# Fitting a helical minibinder to dihydroneopterin aldolase

A surface that mixes oily side chains with arginines and lysines poses a chemical problem: a binder must cover the nonpolar parts without stranding charged groups away from water or a partner. This site on dihydroneopterin aldolase from Niastella is such a surface, and the candidate is a 77-residue minibinder. All structures and effects of sequence changes here are computed, not measured.

Target: MVVIELNQVRLHAFHGIYEGEKLTGSEYEINVRVVYEEGDSTFDDLKNTINYVEILDIVKQRMRIPTGLLEKVADSIIRKIKHRYPFSSEISISIYKLDAPVENFQGKLGVTLLKKFDG

Starting binder: MSEEEEEEEQFEKFLKELLKRVRKRLEEYAKAGKYKELEEFYKTMMRTLKQLEAEEYREKLKKYYKELKEKVKEEKQ

Structure prediction before any mutation:
């Protein structure tokens, strides 16, 4: 099997329901893993490979649309990746807000969504 | 209407509202004489709009900022 990874993608976005000014948004860290079986691939042929630049574009295009729940954003991104690369056997995404306004908290908060596909 | 069409519509509505609020904040800084904050906020929002790939809105903000600066000059005279 092959795992395509996008790690520590940093994007600015405007998700959530709590925004003081709502003008500055927040910094996010996104991690994506896409799993597929290589089959008879020689890795010299792009037919059975995944273009990680295109995955990055899917992430960017969805993240720029303000959404209340990060779970909804994560689900949407996985569905779009699966649609583009239907041979994918597993897709996971984590989305973390890096500057969460939580008292006495020095970390990141977010969601991880993992979907497996039989077929 | 497809999910992609709904998402684009939501994004356009967001950009329109964002620009409206950015203009208001710029005017508040200008009226208060906070010219360093005015410039810093403008630069921050231009960078944000570039990250959002919202070039039409970046051009609108640039034009608005230029007009606001001219208005400030005239009032100082």
């Amino acid at each position: 099997m092959v795992v395509i990874e996008l790690n520590q993608v940093r994007l600015h976005a405007f998700h959530g329901i709590y925004e003081g000014e709502k003008l500055t948004g927040s910094e996010y860290e996104i991690n994506v893993r896409v799993v597929y079986e290589e089959g008879d691939s020689t890795f010299d042929d792009l037919k059975n490979t995944i273009n990680y630049v295109e995955i990055l574009d899917i992430v960017k295009q969805r993240m720029r649309i303000p959404t209340g729940l990060l779970e909804k954003v994560a689900d949407s991104i996985i569905r779009k990746i699966k649609h583009r690369y239907p041979f994918s056997s597993e897709i996971s995404i984590s989305i973390y807000k890096l500057d969460a306004p939580v008292e006495n908290f020095q970390g990141k908060l977010g969601v991880t969504l993992l979907k497996k596909f039989d077929g | 209407m497809s999910e992609e069409e709904e998402e684009e519509e939501q994004f356009e509505k967001f950009l329109k509202e964002l620009l409206k609020r950015v203009r208001k904040r710029l005017e508040e800084y200008a009226k208060a004489g906070k010219y360093k904050e005015l410039e810093e906020f403008y630069k921050t929002m231009m960078r944000t709009l570039k990250q959002l790939e919202a070039e039409e809105y970046r051009e609108k903000l640039k034009k608005y900022y230029k007009e606001l600066k001219e208005k400030v000059k005239e009032e100082k005279q």

Each mutant is made from, and compared with, the baseline, the best design so far. Residues belong to the binder unless marked as the target's.

## The first helix and its neighbours

What does Glu7Asp + Phe11Glu + Glu53Leu do, given that Glu7 pairs with target Arg62 and Lys80 and touches target Ile65, Phe11 rests on target Arg64, and Glu53 grazes target Lys60?

It is predicted to weaken binding. No reliable placement emerges, so explanations are tentative: the shorter aspartate may miss its partners, and glutamate offers less packing surface than a ring.

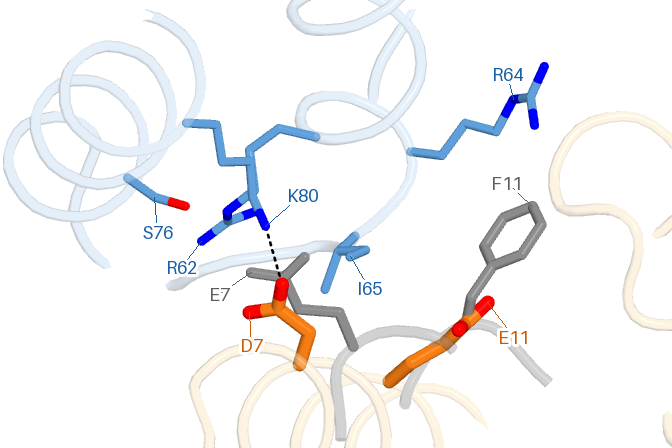
Glu7Asp and Phe11Glu near target Arg62, Arg64 and Lys80, with old side chains gray, new ones orange and target residues blue. These views use one predicted model apiece and draw its polar contacts as dashes; only those that persist from model to model count as bonds in the text.

How does Arg23Lys fare, at a first-helix position with no consistent target contact?

Computed binding is about the same, and the baseline stays. Lysine keeps the positive charge and likewise finds no lasting partner.

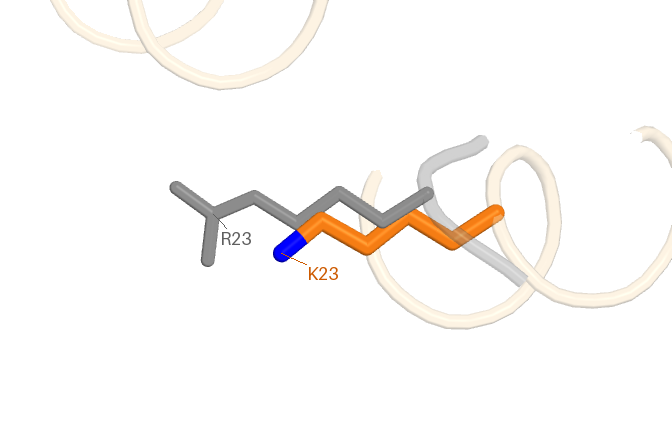
Arg23Lys, with no target residue near enough to draw.

What follows from Phe11Trp + Arg21Ile + Thr48Trp, whose original residues lie against target Arg64, Leu23 and Phe14, respectively?

Predicted affinity falls. The binder cannot be placed with confidence; two bulky tryptophans might crowd the interface, but no single substitution can be blamed.

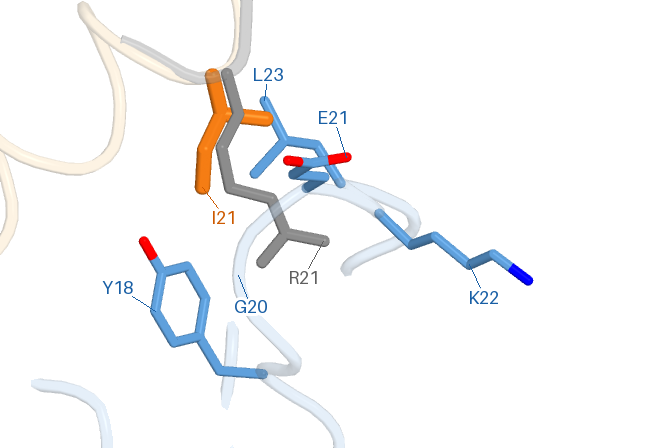
Arg21Ile beside target Lys22 and Leu23.

Glu3 forms a salt bridge with target Arg79, while Val22 and Glu53 brush target Leu23 and Lys60. What happens with Glu3Tyr + Val22Thr + Glu53Thr?

The mutant scores below the baseline. Removing two negative charges near a basic surface may contribute, though there is no dependable structure to check.

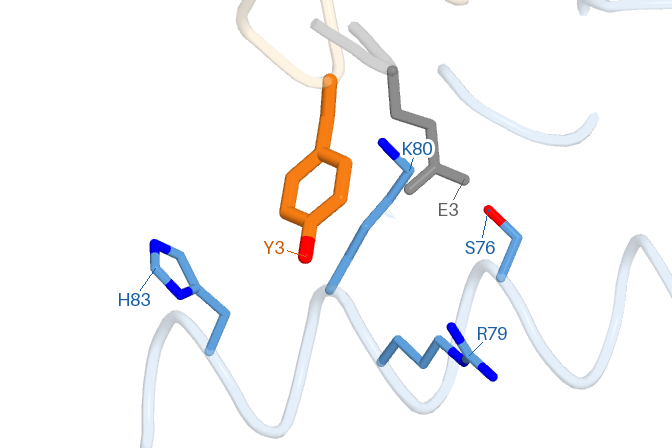
Glu3Tyr near target Arg79 and Lys80.

## Around target Phe14 and Arg64

What about Glu3Trp + Leu18His + Leu52Phe, which replaces the same salt-bridging glutamate and the leucines on target Leu23 and Phe14?

The predicted gain is large, and this becomes the baseline. His18 touches target Phe14 and Leu23 and hydrogen-bonds to the latter's backbone. On the second helix, Phe52 spans target His12, Phe14 and Arg64, and its backbone hydrogen-bonds to that arginine. Gln51 gains a hydrogen bond to the backbone of target His12, while Trp3 only grazes target Lys80. Broader packing and new hydrogen bonds plausibly help, but their shares cannot be separated.

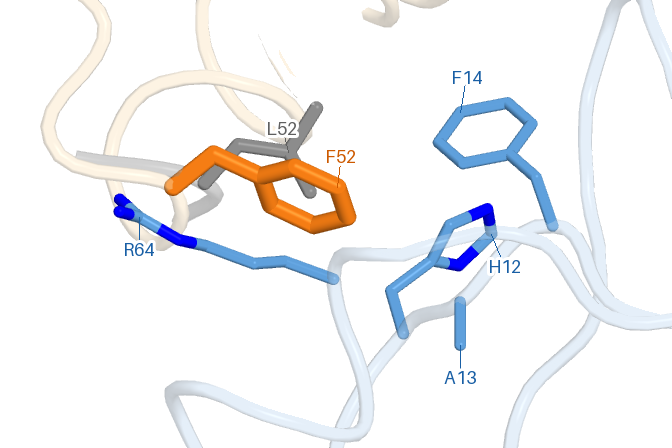
Leu52Phe among target His12, Phe14 and Arg64.

Glu8 pairs with target Arg64, Phe11 lies along that arginine, and Arg21 presses against the similarly charged target Lys22. How does Glu8Tyr + Phe11Met + Arg21Gln compare?

Computed binding goes down. The binder shifts, with Met11 on target Arg64, Ile65 and Pro66, Gln21 on target Leu23, and Tyr8 without a regular partner. Losing the Glu8 salt bridge and Gln51 hydrogen bond may outweigh a new bridge from Glu53 to target Arg64.

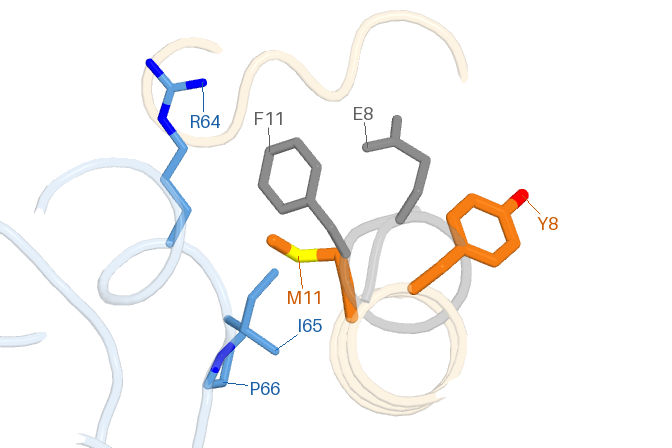
Phe11Met and Glu8Tyr near target Arg64, Ile65 and Pro66.

What does Phe11Ala + Met45Ile + Phe52Pro do, when both rings contact target Arg64 and Met45 skims target Leu23 and Thr24?

Predicted affinity falls steeply. In a shifted complex, Ile45 settles on target Leu23 and Thr24, but Ala11 and Pro52 hardly reach the target, and the Glu8 bridge and Gln51 hydrogen bond disappear. Lost ring surface is a likely cause, and proline may also distort the helix.

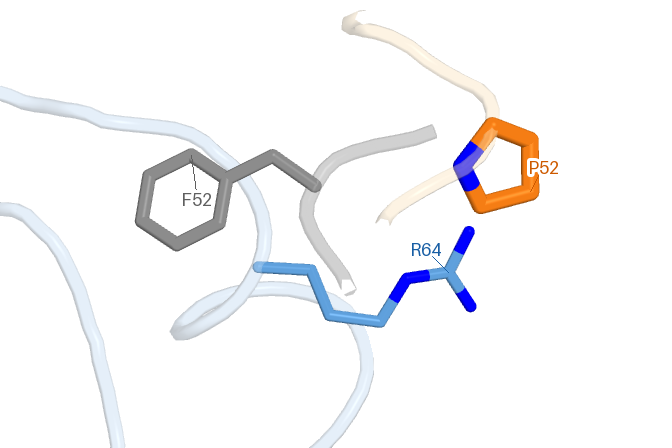
Phe52Pro by target Arg64, with the old binder overlaid on the new pose.

Glu7 meets target Ile65 and Lys80, Phe11 meets target Arg64, and the binder's Phe14 covers target Phe14 and Pro66. Where does Glu7Lys + Phe11Ile + Phe14Tyr land?

It scores far below the baseline. No trustworthy complex emerges, although repulsion between Lys7 and target Lys80 is one possible reason.

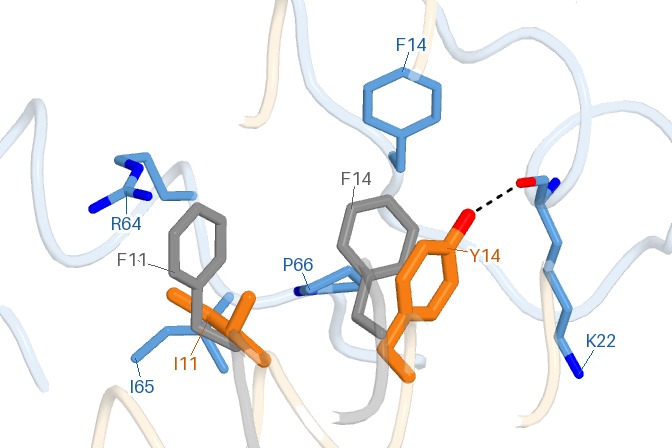
Phe14Tyr and Phe11Ile near target Phe14, Arg64 and Pro66.

How does Phe14Ala + Phe41Ile + Phe52Ile fare, where Phe14 and Phe52 both touch target Phe14, and Phe41 touches target Leu23?

The predicted loss is large. Ala14 retains only target Pro66, and Ile41 merely brushes target Thr24. Ile52 keeps target Phe14 and its backbone hydrogen bond but covers less, and Gln51 loses its hydrogen bond. The smaller side chains probably leave the nonpolar patch underfilled.

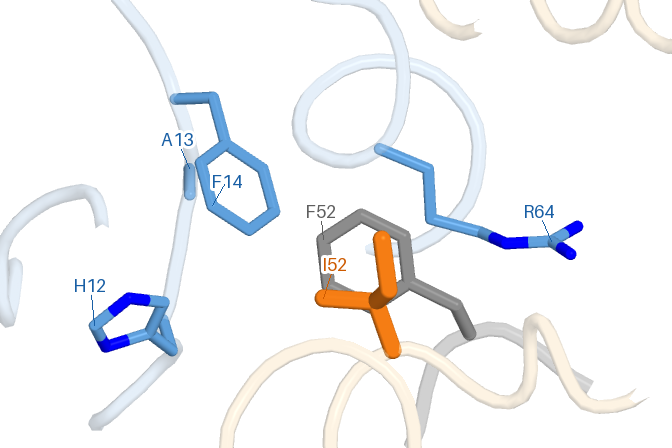
Phe52Ile beside target His12, Phe14 and Arg64.

What comes of Phe11Glu + Arg21Gln + Phe52Met, replacing both rings on target Arg64 and the arginine against target Lys22?

Computed binding drops sharply. Glu11 still lies on target Arg64 and Gln21 meets target Leu23, but Met52 holds only target Phe14. The Glu8 bridge and Gln51 hydrogen bond vanish again, suggesting that these flexible replacements support the surrounding contacts less well than rings.

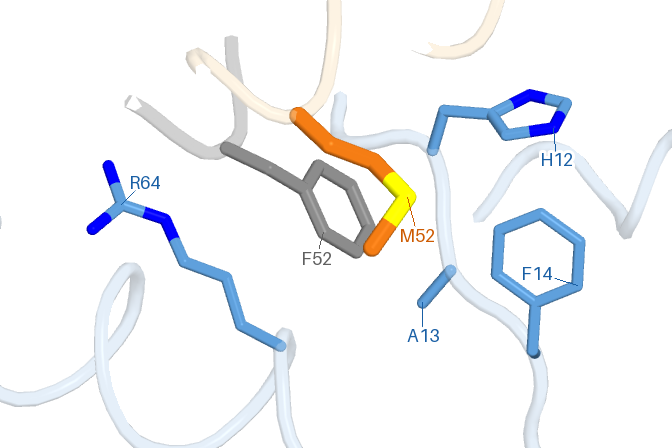
Phe52Met near target His12, Phe14 and Arg64.

## The second helix and adjoining contacts

Phe41 sits against target Leu23. What does Phe41Leu do alone?

It is predicted to strengthen binding and joins the baseline. Leu41 keeps that contact, while Val22 now packs against target Leu23 and Thr44 against target Thr24. The smaller side chain may let its neighbours settle closer to this target loop.

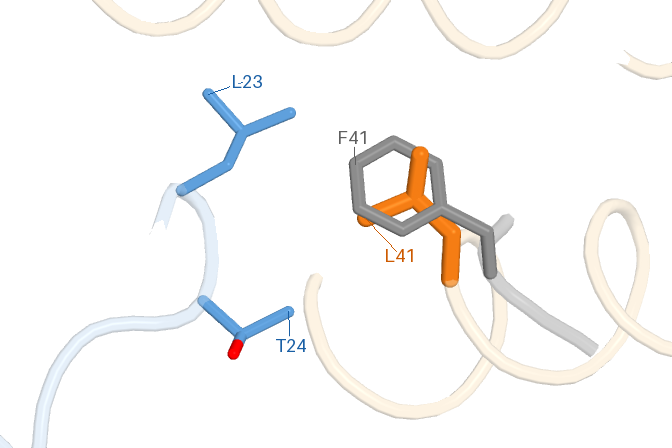
Phe41Leu beside target Leu23 and Thr24.

Phe14 covers target Phe14 and Pro66, Gln51 touches target Leu11 and hydrogen-bonds to target His12, and Glu53 lies near the acidic target Asp57. What follows from Phe14Ser + Gln51Asn + Glu53Ile?

Predicted affinity falls a long way. The binder's placement is uncertain, but serine offers little nonpolar surface, and asparagine may be too short for glutamine's hydrogen bond.

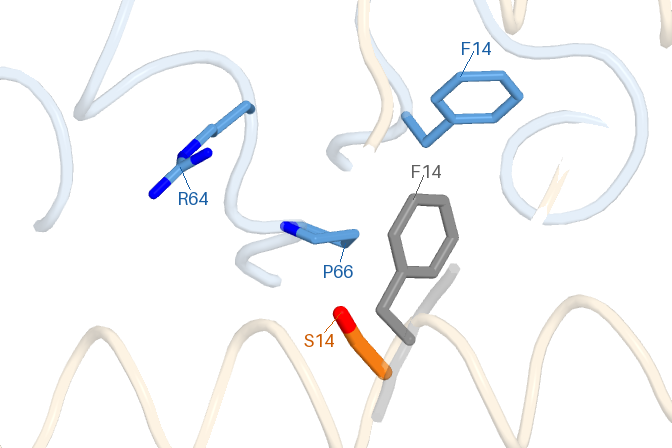
Phe14Ser near target Phe14, Arg64 and Pro66.

How does Phe14Tyr + Thr44Asn + Phe52Trp compare, changing both phenylalanines on target Phe14 and the threonine on target Thr24?

It scores far below the baseline. Tyr14 and Trp52 keep their predecessors' contacts, while Asn44 only skims target His12 and Thr24. These modest differences do not explain so large a loss.

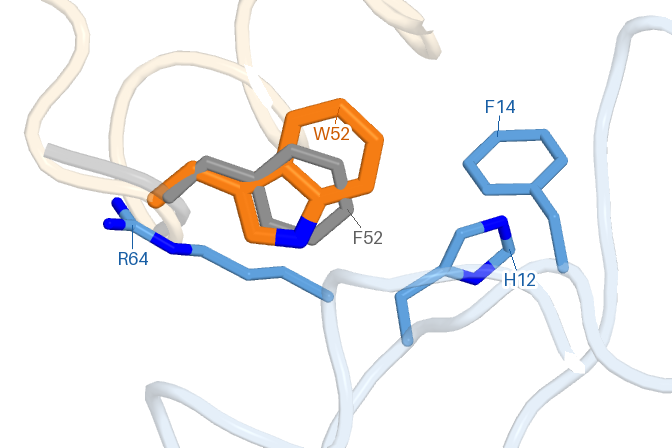
Phe52Trp among target His12, Phe14 and Arg64.

## From target Lys80 to the nonpolar patch

Trp3 now rests on target Lys80, Phe11 lies on target Arg64, and Met45 grazes target Leu23. What does Trp3Glu + Phe11Gln + Met45Ile bring?

The result is a predicted loss. Glu3 bridges to target Arg79 and Lys80, and Ile45 meets target Thr24, but Gln11 makes only glancing contact and Gln51 leaves target Leu11 and His12. Added salt bridges apparently fail to compensate, perhaps because water competes for them.

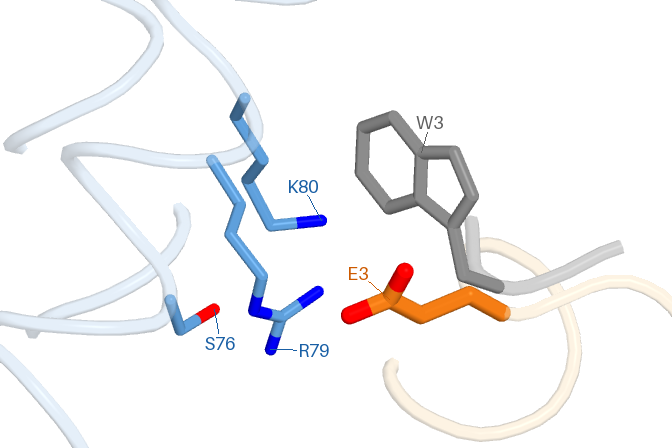
Trp3Glu near target Ser76, Arg79 and Lys80.

What happens when Trp3Glu + His18Leu + Phe52Leu restores starting residues at positions that touch target Lys80, Leu23, Phe14 and Arg64?

Computed binding goes down sharply. Glu3 regains target Arg79, but Leu18 touches only target Phe14, Leu52 makes faint contacts, and the hydrogen bonds from positions 18, 51 and 52 disappear. This supports the value of the earlier trio without singling out a member.

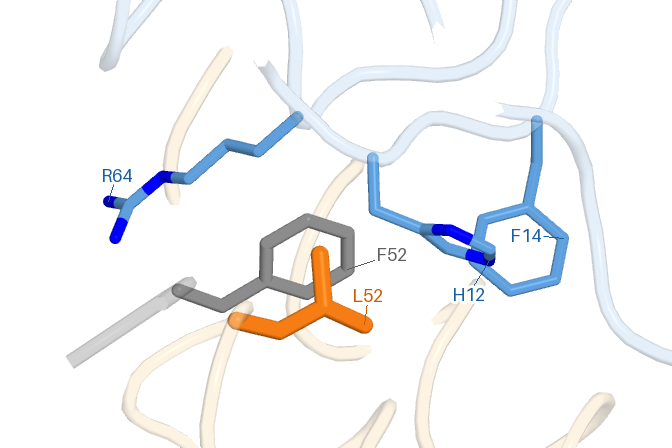
Phe52Leu beside target His12, Phe14 and Arg64.

## Between target Pro66 and Thr24

How does Phe11Ala + Phe14Trp + Leu41Tyr fare, with Phe11 on target Arg64, Phe14 on target Phe14 and Pro66, and Leu41 on target Leu23?

It is predicted to weaken binding greatly. Ala11 and Trp14 keep the same partners. Tyr41 touches target Thr24 and hydrogen-bonds to the backbone of target Leu23, while His18 loses its bond there and Val22 and Thr44 lose their packing. Tyrosine may displace these neighbours, and alanine offers less surface.

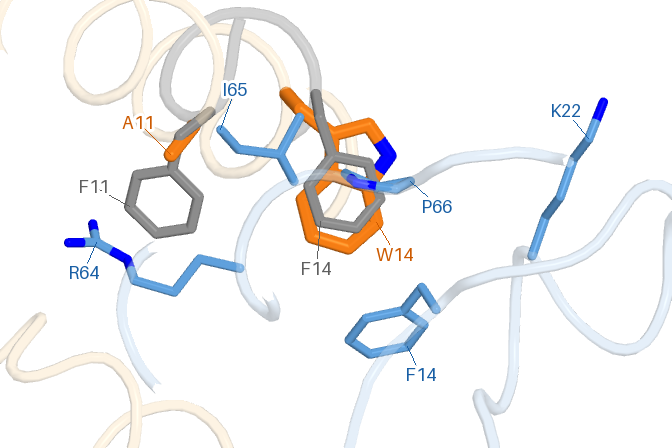
Phe14Trp and Phe11Ala near target Phe14, Arg64 and Pro66.

What does Phe14Trp do by itself, at the contact with target Phe14 and Pro66?

Predicted affinity is essentially unchanged, so the baseline keeps phenylalanine. Trp14 holds both partners, though Leu41 slips off target Leu23. The preceding loss therefore probably involves Phe11Ala, Leu41Tyr or their interplay with tryptophan.

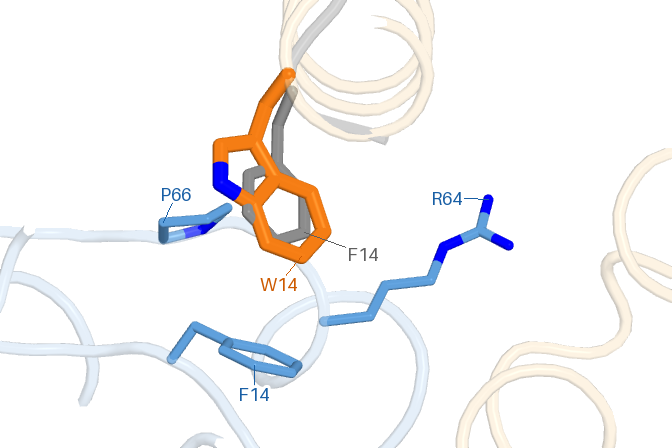
Phe14Trp beside target Phe14, Arg64 and Pro66.

Phe11 contacts target Arg64, Thr44 contacts target Thr24, and Thr48 contacts target His12 and Phe14. Where does Phe11Leu + Thr44Ile + Thr48Ala land?

It scores above the baseline and replaces it. All three positions keep their partners, while Gln10 gains target Ile65 and Met45 gains target Phe14. Swapping threonines for nonpolar residues may improve the fit, and alanine favors helices, but no substitution is tested alone.

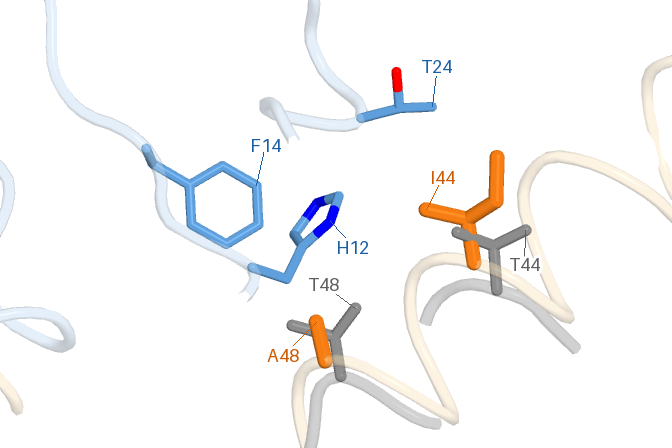
Thr48Ala and Thr44Ile near target His12, Phe14 and Thr24.

What is the effect of Leu41Val, which shortens a side chain lying on target Leu23?

Computed binding holds about level, and leucine stays. Val41 meets target Thr24 instead, and Glu7 gains a bridge to target Arg62, possibly offsetting the lost contact.

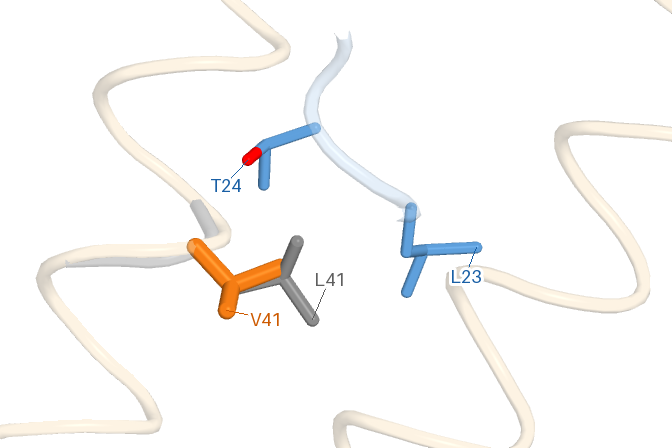
Leu41Val beside target Leu23 and Thr24.

## The whole interface

The best design carries Glu3Trp + Phe11Leu + Leu18His + Phe41Leu + Thr44Ile + Thr48Ala + Leu52Phe. Its predicted binding is far stronger than the starting design's, and its interface is modelled with confidence.

Final binder: MSWEEEEEEQLEKFLKEHLKRVRKRLEEYAKAGKYKELEELYKIMMRALKQFEAEEYREKLKKYYKELKEKVKEEKQ

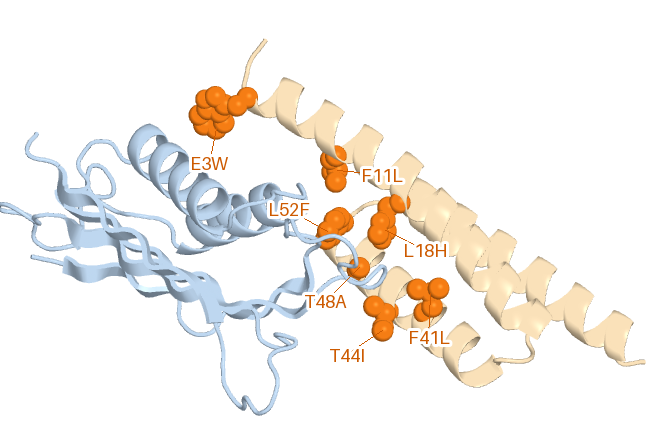
The final complex, with the target pale blue, the binder pale orange and changed side chains as orange spheres.

The predictions favor a snug cover over target Phe14, built from Phe52 and a phenylalanine or tryptophan at binder position 14, with Met45 and a small Ala48 alongside. Hydrogen bonds border this patch: His18 to the backbone of target Leu23, Gln51 to the backbone of target His12, and the backbone of Phe52 to target Arg64.

At target Leu23 and Thr24, they favor modest aliphatic side chains, with leucine or valine at position 41 and isoleucine at 44. Along the basic edge, the favored design keeps the acidic Glu7 and Glu8 paired with target Lys80 and Arg64, while Trp3 and Leu11 pack against those same side chains.

The predictions argue against tiny residues or tyrosine at 14, polar or tiny residues at 11, tyrosine at 41, a positive charge at 7, replacing Phe52, and disturbing Gln51's hydrogen bond. These warnings come from combined substitutions, so each is less certain than the lessons from single changes.